Biochemist: The target is a putative quinol monooxygenase from Klebsiella, possibly just one domain of it: MNINIVVFIYPEESFFDEMIFLFKKLKHQTDKEDGCLQFDVYLHEEKFILIEKWENQQSIDTHMSKDYTQNFIGDTKPHIIKTEVYRLKGL

The starting binder is a nanobody: QVQLVESGGGLVQAGGSLRLSCAASGFSISNYWSYWYRQAPGKEREWVAAINGGNGNTRYADSVKGRFTISRDNAKNTVYLQMNSLKPEDTAVYYCNVSTWSGTDPGPDYWGQGTQVTVSA

Here is the predicted structure of the unmutated complex.
Amino acid sequence: MNINIVVFIYPEESFFDEMIFLFKKLKHQTDKEDGCLQFDVYLHEEKFILIEKWENQQSIDTHMSKDYTQNFIGDTKPHIIKTEVYRLKGL
Amino acid sequence: QVQLVESGGGLVQAGGSLRLSCAASGFSISNYWSYWYRQAPGKEREWVAAINGGNGNTRYADSVKGRFTISRDNAKNTVYLQMNSLKPEDTAVYYCNVSTWSGTDPGPDYWGQGTQVTVSA
Repeated sequence: MNINIVVFIYPEESFFDEMIFLFKKLKHQTDKEDGCLQFDVYLHEEKFILIEKWENQQSIDTHMSKDYTQNFIGDTKPHIIKTEVYRLKGL
Repeated sequence: QVQLVESGGGLVQAGGSLRLSCAASGFSISNYWSYWYRQAPGKEREWVAAINGGNGNTRYADSVKGRFTISRDNAKNTVYLQMNSLKPEDTAVYYCNVSTWSGTDPGPDYWGQGTQVTVSA
């Protein structure tokens, strides 16, 4: 059963442009993953919104094990004010 | 029960060295990024250094590059901060932090109680 996720990421204002660059890199690599069905990143006001769809939990676990995913986390976490993550249930 | 306990702080003269430790229990540091932050009196908390528990990759704030080294020992479940060439502006309470965010679930942020570092002129 496919897994649908929305993520809201609120960076420090001074890091916003760097975050755009880092998200573009992350999306480029993530789109190549076999179990990644959707990985889209949008802007709205002071936050980024990620719309994600994964084939299964193993696909997400694999994504989290990737060096580029871990590098993104290490580069960005000190500059993020707040993160919200919702696993969505389809109607 | 998850716990982070910092130790190794103290009083040192400028140019000196200290080594901080952060002992973790209740989870494995090998699965997460571990961080050092510091907060000087009247200042906002600032990030200092980070290490990936799995692959050992490190990151440093510009203010400490070349002077501080973050490391970890996964067998002891402990993160270290070696601080060399200390300056009075390094005076702060140093906090250990581990983020367990998994990308699908915002895991809790764990914080230690802090350890005081004082660098005299």

How does it sit?

Structural biologist: Every structure and outcome here is predicted by computation, with no binding measured. Numbering is sequential along each chain, not an antibody scheme. The binder's CDR1 and CDR2 meet a helical stretch of the target, with Trp33 lying on its Gln70, Ile73 and Gly74. CDR3 reaches the target's strands at Ile5, Thr83 and Val85.

Biochemist: What happens with Y35Q in CDR1 and D109M in CDR3?

Structural biologist: Computed binding drops sharply, and no reliable pose emerges. Tyr35 rests on the target's Lys77 and Pro78, and Asp109 forms a salt bridge with that lysine. Losing the ring, the charge or both could be responsible.

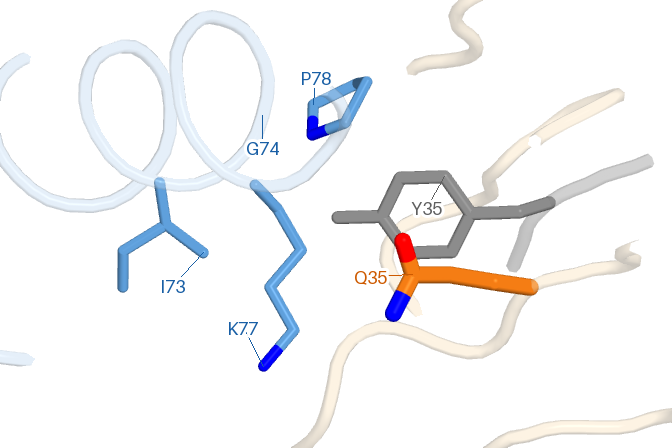
Y35Q near target Ile73, Gly74, Lys77 and Pro78, with the old side chain gray, the new one orange and target residues blue. Throughout, dashed lines are the polar contacts of just the one model drawn; the text goes by what most predictions agree on, which may be fewer bonds.

Biochemist: And N57L with R59S, in CDR2?

Structural biologist: The pair ranks far worse, with the binder's placement uncertain. Both original residues hydrogen-bond to the target's Asn71, and Arg59 also pairs with its Asp75. Leucine's side chain cannot hydrogen-bond, and serine is short and uncharged.

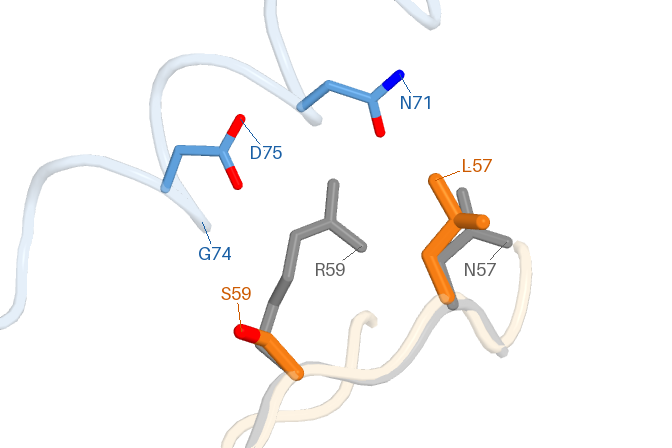
N57L and R59S laid onto the earlier pose, near target Asn71, Gly74 and Asp75.

Biochemist: What about R59D alone?

Structural biologist: Predicted binding is greatly reduced, again without a dependable pose. An acid replaces the positive partner of the target's Asp75, probably turning attraction into repulsion.

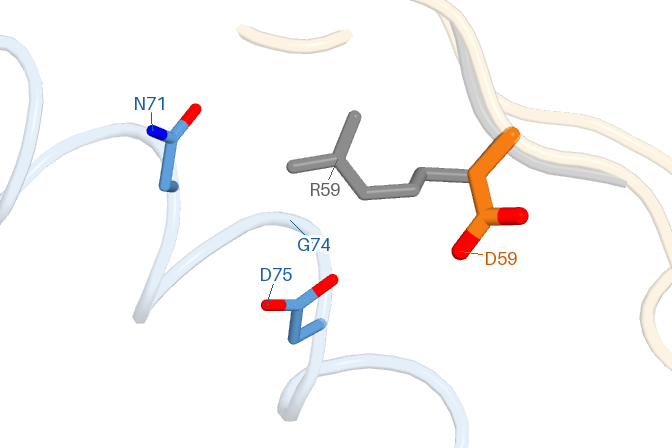
R59D laid onto the earlier pose, near target Asn71, Gly74 and Asp75.

Biochemist: And R59H?

Structural biologist: It underperforms in silico. The binder sits differently, and His59 hydrogen-bonds to the target's Asp67 and Ser65 backbone instead of Asn71. Shorter and mostly neutral, histidine seems unable to replace the bridge to Asp75.

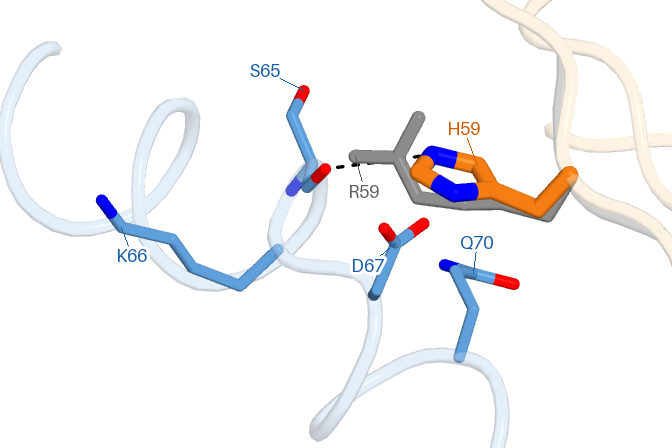
R59H with the old binder laid onto the new pose, near target Ser65, Lys66, Asp67 and Gln70.

Biochemist: How does G103I in CDR3 fare?

Structural biologist: Computed binding goes up, making this the parent sequence. Glycine only grazes the target, whereas isoleucine nestles against its Phe39, His63 and Phe72, apparently filling a largely hydrophobic pocket. The binder's Trp101 also gains contact with target Ile80.

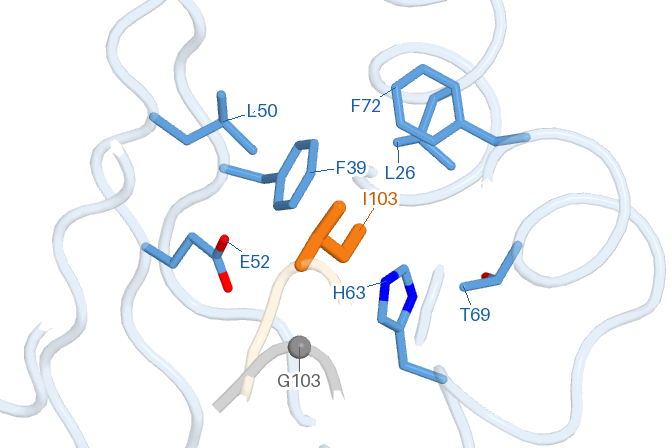
G103I among target Leu26, Phe39, Leu50, His63 and Phe72.

Biochemist: What does R59Y with I103Y do?

Structural biologist: It is far inferior by the score. Tyr103 reaches more of the pocket and hydrogen-bonds to the target's His63, but Tyr59 lies by its Ser65 and Gln70, with no bridge to Asp75. The binder's Trp33 and Tyr35 lose contacts too. Added pocket contacts evidently do not guarantee a better design.

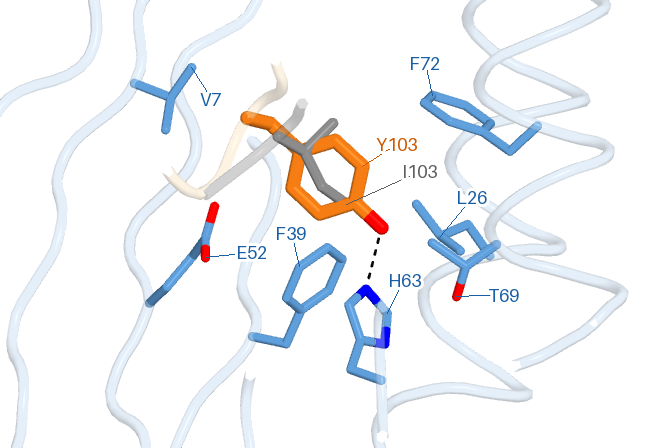
I103Y among target Val7, Leu26, Phe39, His63 and Phe72.

Biochemist: And P106L with D109W, both in CDR3?

Structural biologist: That ranks much worse and gives no trustworthy pose. Pro106 sits on the target's Val85 and may stiffen the loop, while tryptophan cannot replace Asp109's salt bridge to target Lys77. Either change could matter.

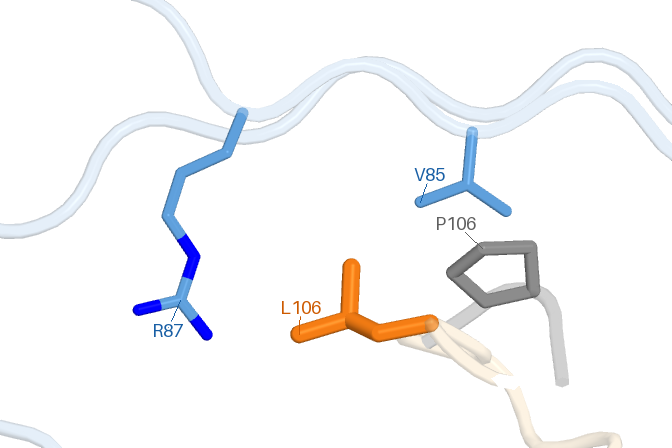
P106L near target Val85 and Arg87.

Biochemist: What about I103V with P106W?

Structural biologist: Predicted binding is reduced. Of isoleucine's target partners, the smaller valine keeps only Phe72, and Trp106 simply takes over proline's contact with Val85. An underfilled pocket is plausible, though the tryptophan may contribute.

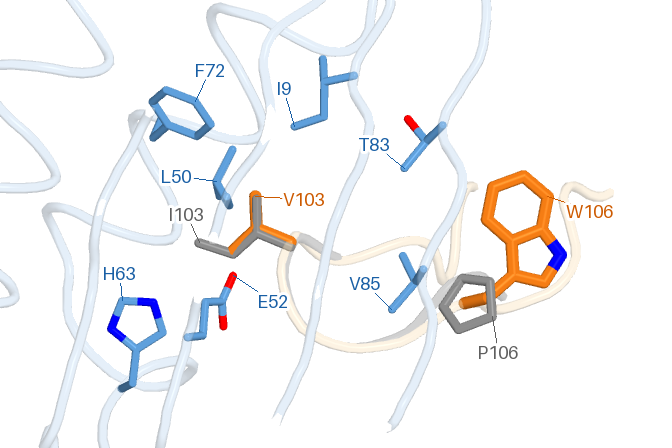
I103V and P106W near target His63, Phe72, Thr83 and Val85.

Biochemist: Next, N55K in CDR2 with D105M in CDR3?

Structural biologist: The variant underperforms badly in silico. Lys55 turns a glancing contact with the target's Asp67 into a salt bridge, but Met105 gives up aspartate's bridge to its Arg87, and the binder's Thr104 leaves target Ile5. The new charge pair apparently does not compensate.

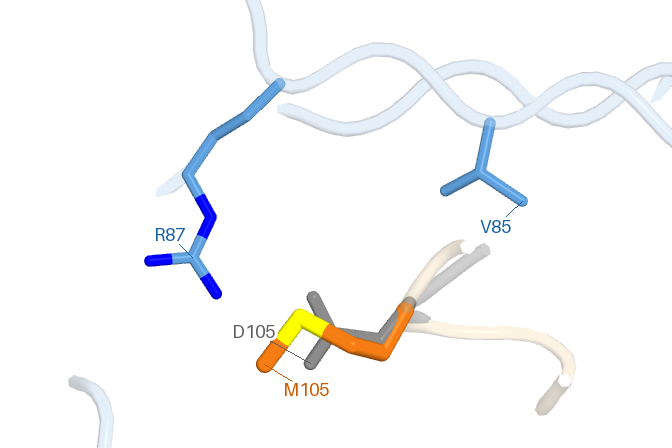
D105M near target Val85 and Arg87.

Biochemist: How about Y35E with W101S?

Structural biologist: Computed binding falls steeply, and the pose becomes uncertain. Trp101, in CDR3, covers the target's Ile9, Ile73 and Ile80 and hydrogen-bonds to its Thr83. Serine cannot span that patch, and Tyr35's ring is removed from target Lys77 and Pro78 at the same time.

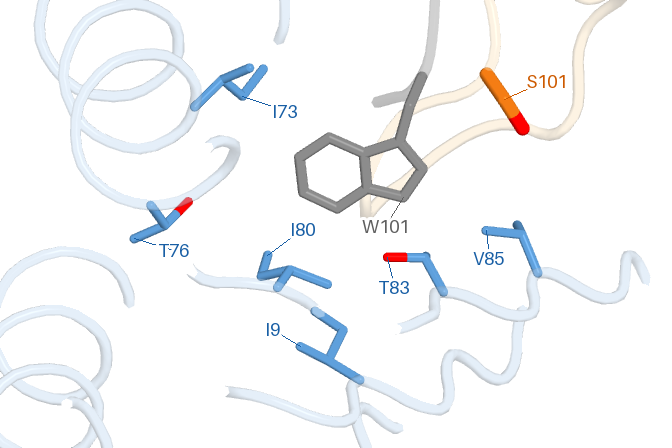
W101S near target Ile9, Ile73, Ile80 and Thr83.

Biochemist: And N52G in CDR2 with S102D in CDR3?

Structural biologist: They rank far worse, with no convincing placement. Glycine removes a side chain that hydrogen-bonds to the target's Gln70, while aspartate puts a charge where serine touches its nonpolar Met64. Both may be costly.

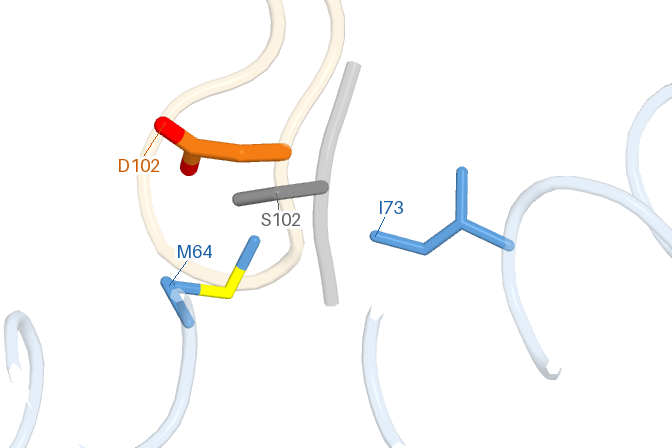
S102D near target Met64 and Ile73.

Biochemist: What comes of R59L with S99E?

Structural biologist: Predicted binding is heavily reduced, and no clear pose forms. Ser99, in CDR3, touches the target's Lys77, so glutamate might look complementary. Any benefit is hidden, though, since leucine also removes Arg59's bridge to target Asp75.

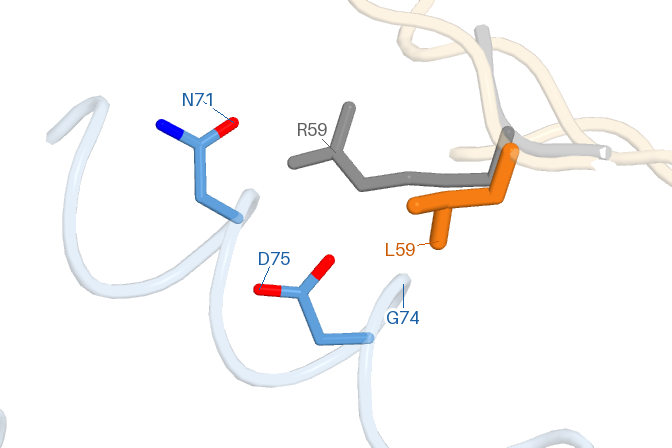
R59L near target Asn71, Gly74 and Asp75.

Biochemist: And I103M with T104V?

Structural biologist: This is superior by the score and becomes the parent sequence. Flexible Met103 keeps the target's Phe72 and trades Phe39 and His63 for Leu50 and Ile73. Val104 retains target Ile5 and Ile60, adds Met64, and makes a backbone hydrogen bond to Arg87. Swapping threonine's hydroxyl for a methyl probably suits those greasy neighbors, but neither change is tested alone.

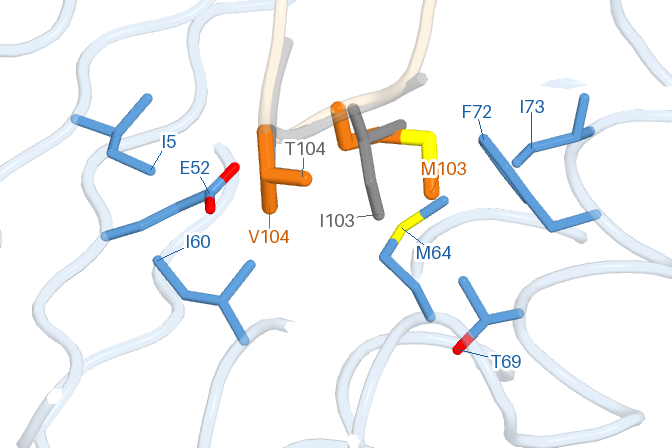
I103M and T104V among target Ile5, Ile60, Met64, Phe72 and Ile73.

Biochemist: What does R59A do on this parent sequence?

Structural biologist: Computed binding goes down a long way. Alanine makes no lasting contact where arginine bridges to the target's Asp75. With no opposing charge or bulk introduced, this suggests the arginine itself matters.

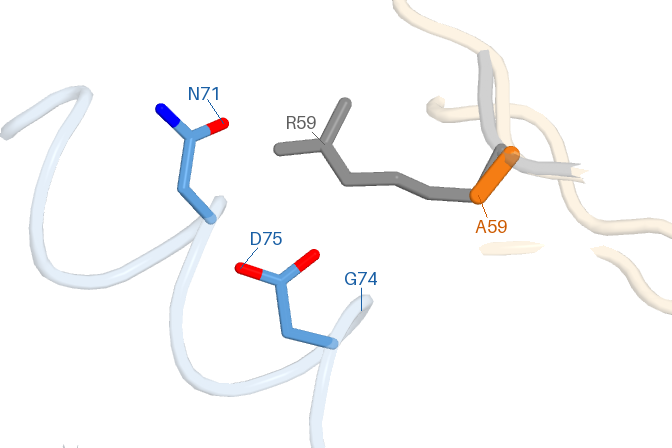
R59A near target Asn71, Gly74 and Asp75.

Biochemist: And N97L with S102D, in CDR3?

Structural biologist: The combination ranks worse. Leu97 loses asparagine's faint contact with the target's Lys77, and Asp102 still meets its Met64. Nearby, Met103 loses target Leu50 and Trp101 trades Ile80 for Ile73, so the loop may be seated less well.

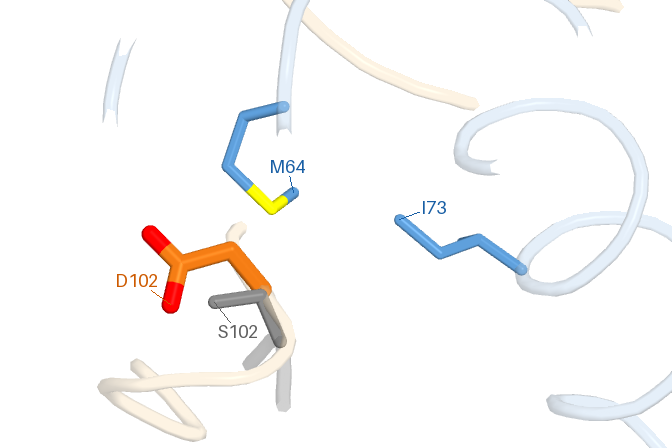
S102D beside target Met64 and Ile73.

Biochemist: What about N52F in CDR2 with P108E in CDR3?

Structural biologist: It outperforms the parent sequence in silico and replaces it. Phe52 lies against the target's Gln70 instead of hydrogen-bonding to it, and position 108 has no persistent contact before or after. Trp101 regains target Ile73, while Val104 and Asp105 lose their bonds to Arg87. Ring packing may help, but so might a change in loop shape.

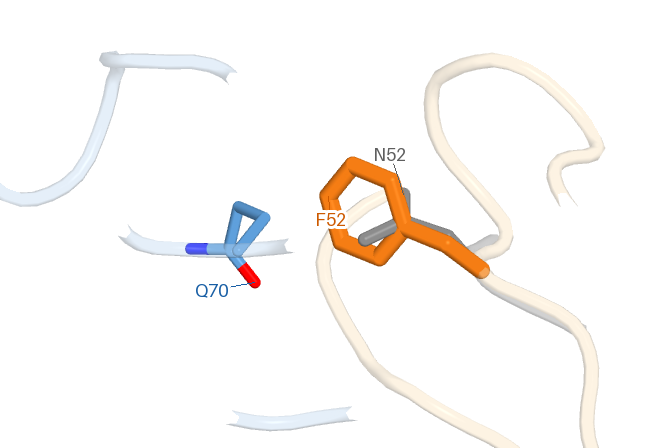
N52F beside target Gln70.

Biochemist: How does S99T with D109Y turn out?

Structural biologist: It is much inferior by the score. Thr99 gains a hydrogen bond to the target's Lys77, but Tyr109 abandons the salt bridge to it and merely brushes Thr83. A neutral hydroxyl seems a poor substitute for the charge.

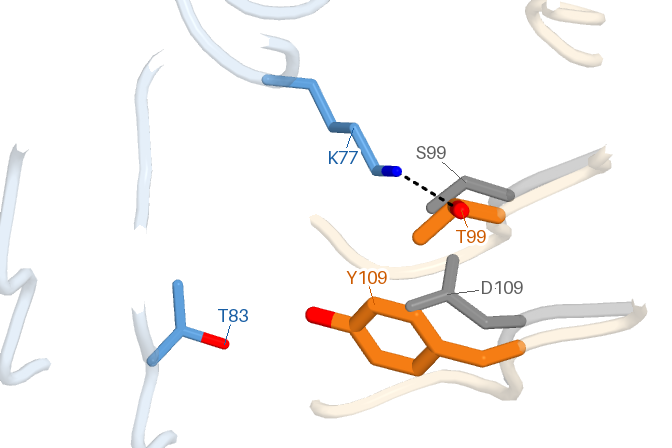
S99T and D109Y near target Lys77 and Thr83.

Biochemist: And D105P?

Structural biologist: Predicted binding is strongly reduced. Asp105 only skims the target's Val85 here, so its direct contacts hardly explain this. However, Trp101 loses target Ile9, Ile73 and its hydrogen bond to Thr83, suggesting that proline's constrained backbone distorts CDR3.

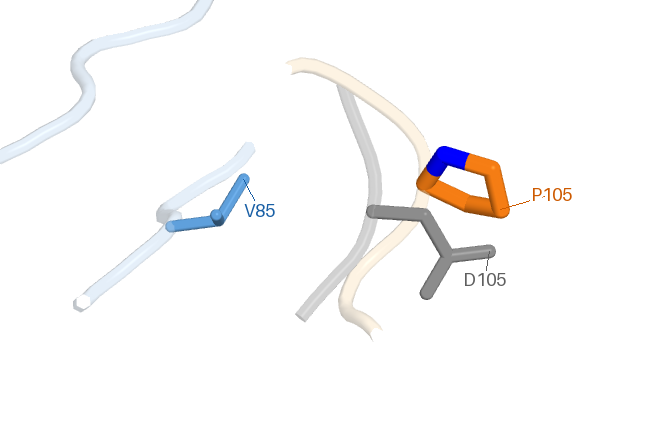
D105P near target Val85.

Biochemist: Which design comes out best overall?

Structural biologist: The one carrying N52F, G103M, T104V and P108E, which ranks far better than the start and has a confidently predicted interface: QVQLVESGGGLVQAGGSLRLSCAASGFSISNYWSYWYRQAPGKEREWVAAIFGGNGNTRYADSVKGRFTISRDNAKNTVYLQMNSLKPEDTAVYYCNVSTWSMVDPGEDYWGQGTQVTVSA

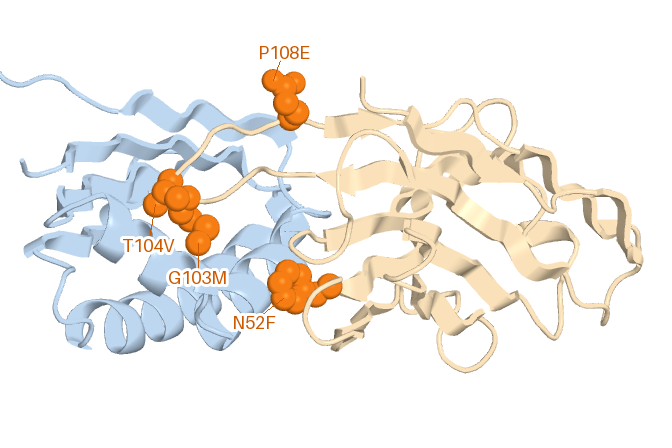
The final complex, with the target pale blue, the binder pale orange and side chains differing from the start as orange spheres.

Biochemist: So what does this target want from a binder?

Structural biologist: The predictions favor a hydrophobic CDR3 tip supported by charge pairs. At the tip, they favor tryptophan at 101 over the target's Ile9, Ile73 and Ile80, methionine or isoleucine at 103 against its Phe72, and valine at 104 by its Ile5, Ile60 and Met64. They favor Arg59 opposite target Asp75 and Asp109 opposite target Lys77, with the binder's aromatic Trp33, Tyr35 and Phe52 along the stretch from Gln70 to Pro78.

The clearest things to avoid, each shown by single changes, are replacing Arg59 and putting proline at 105. Removing the acid at 109, adding one at 102, or losing the rings at 35 and 101 also looks unfavorable, though that evidence comes only from steps with paired changes.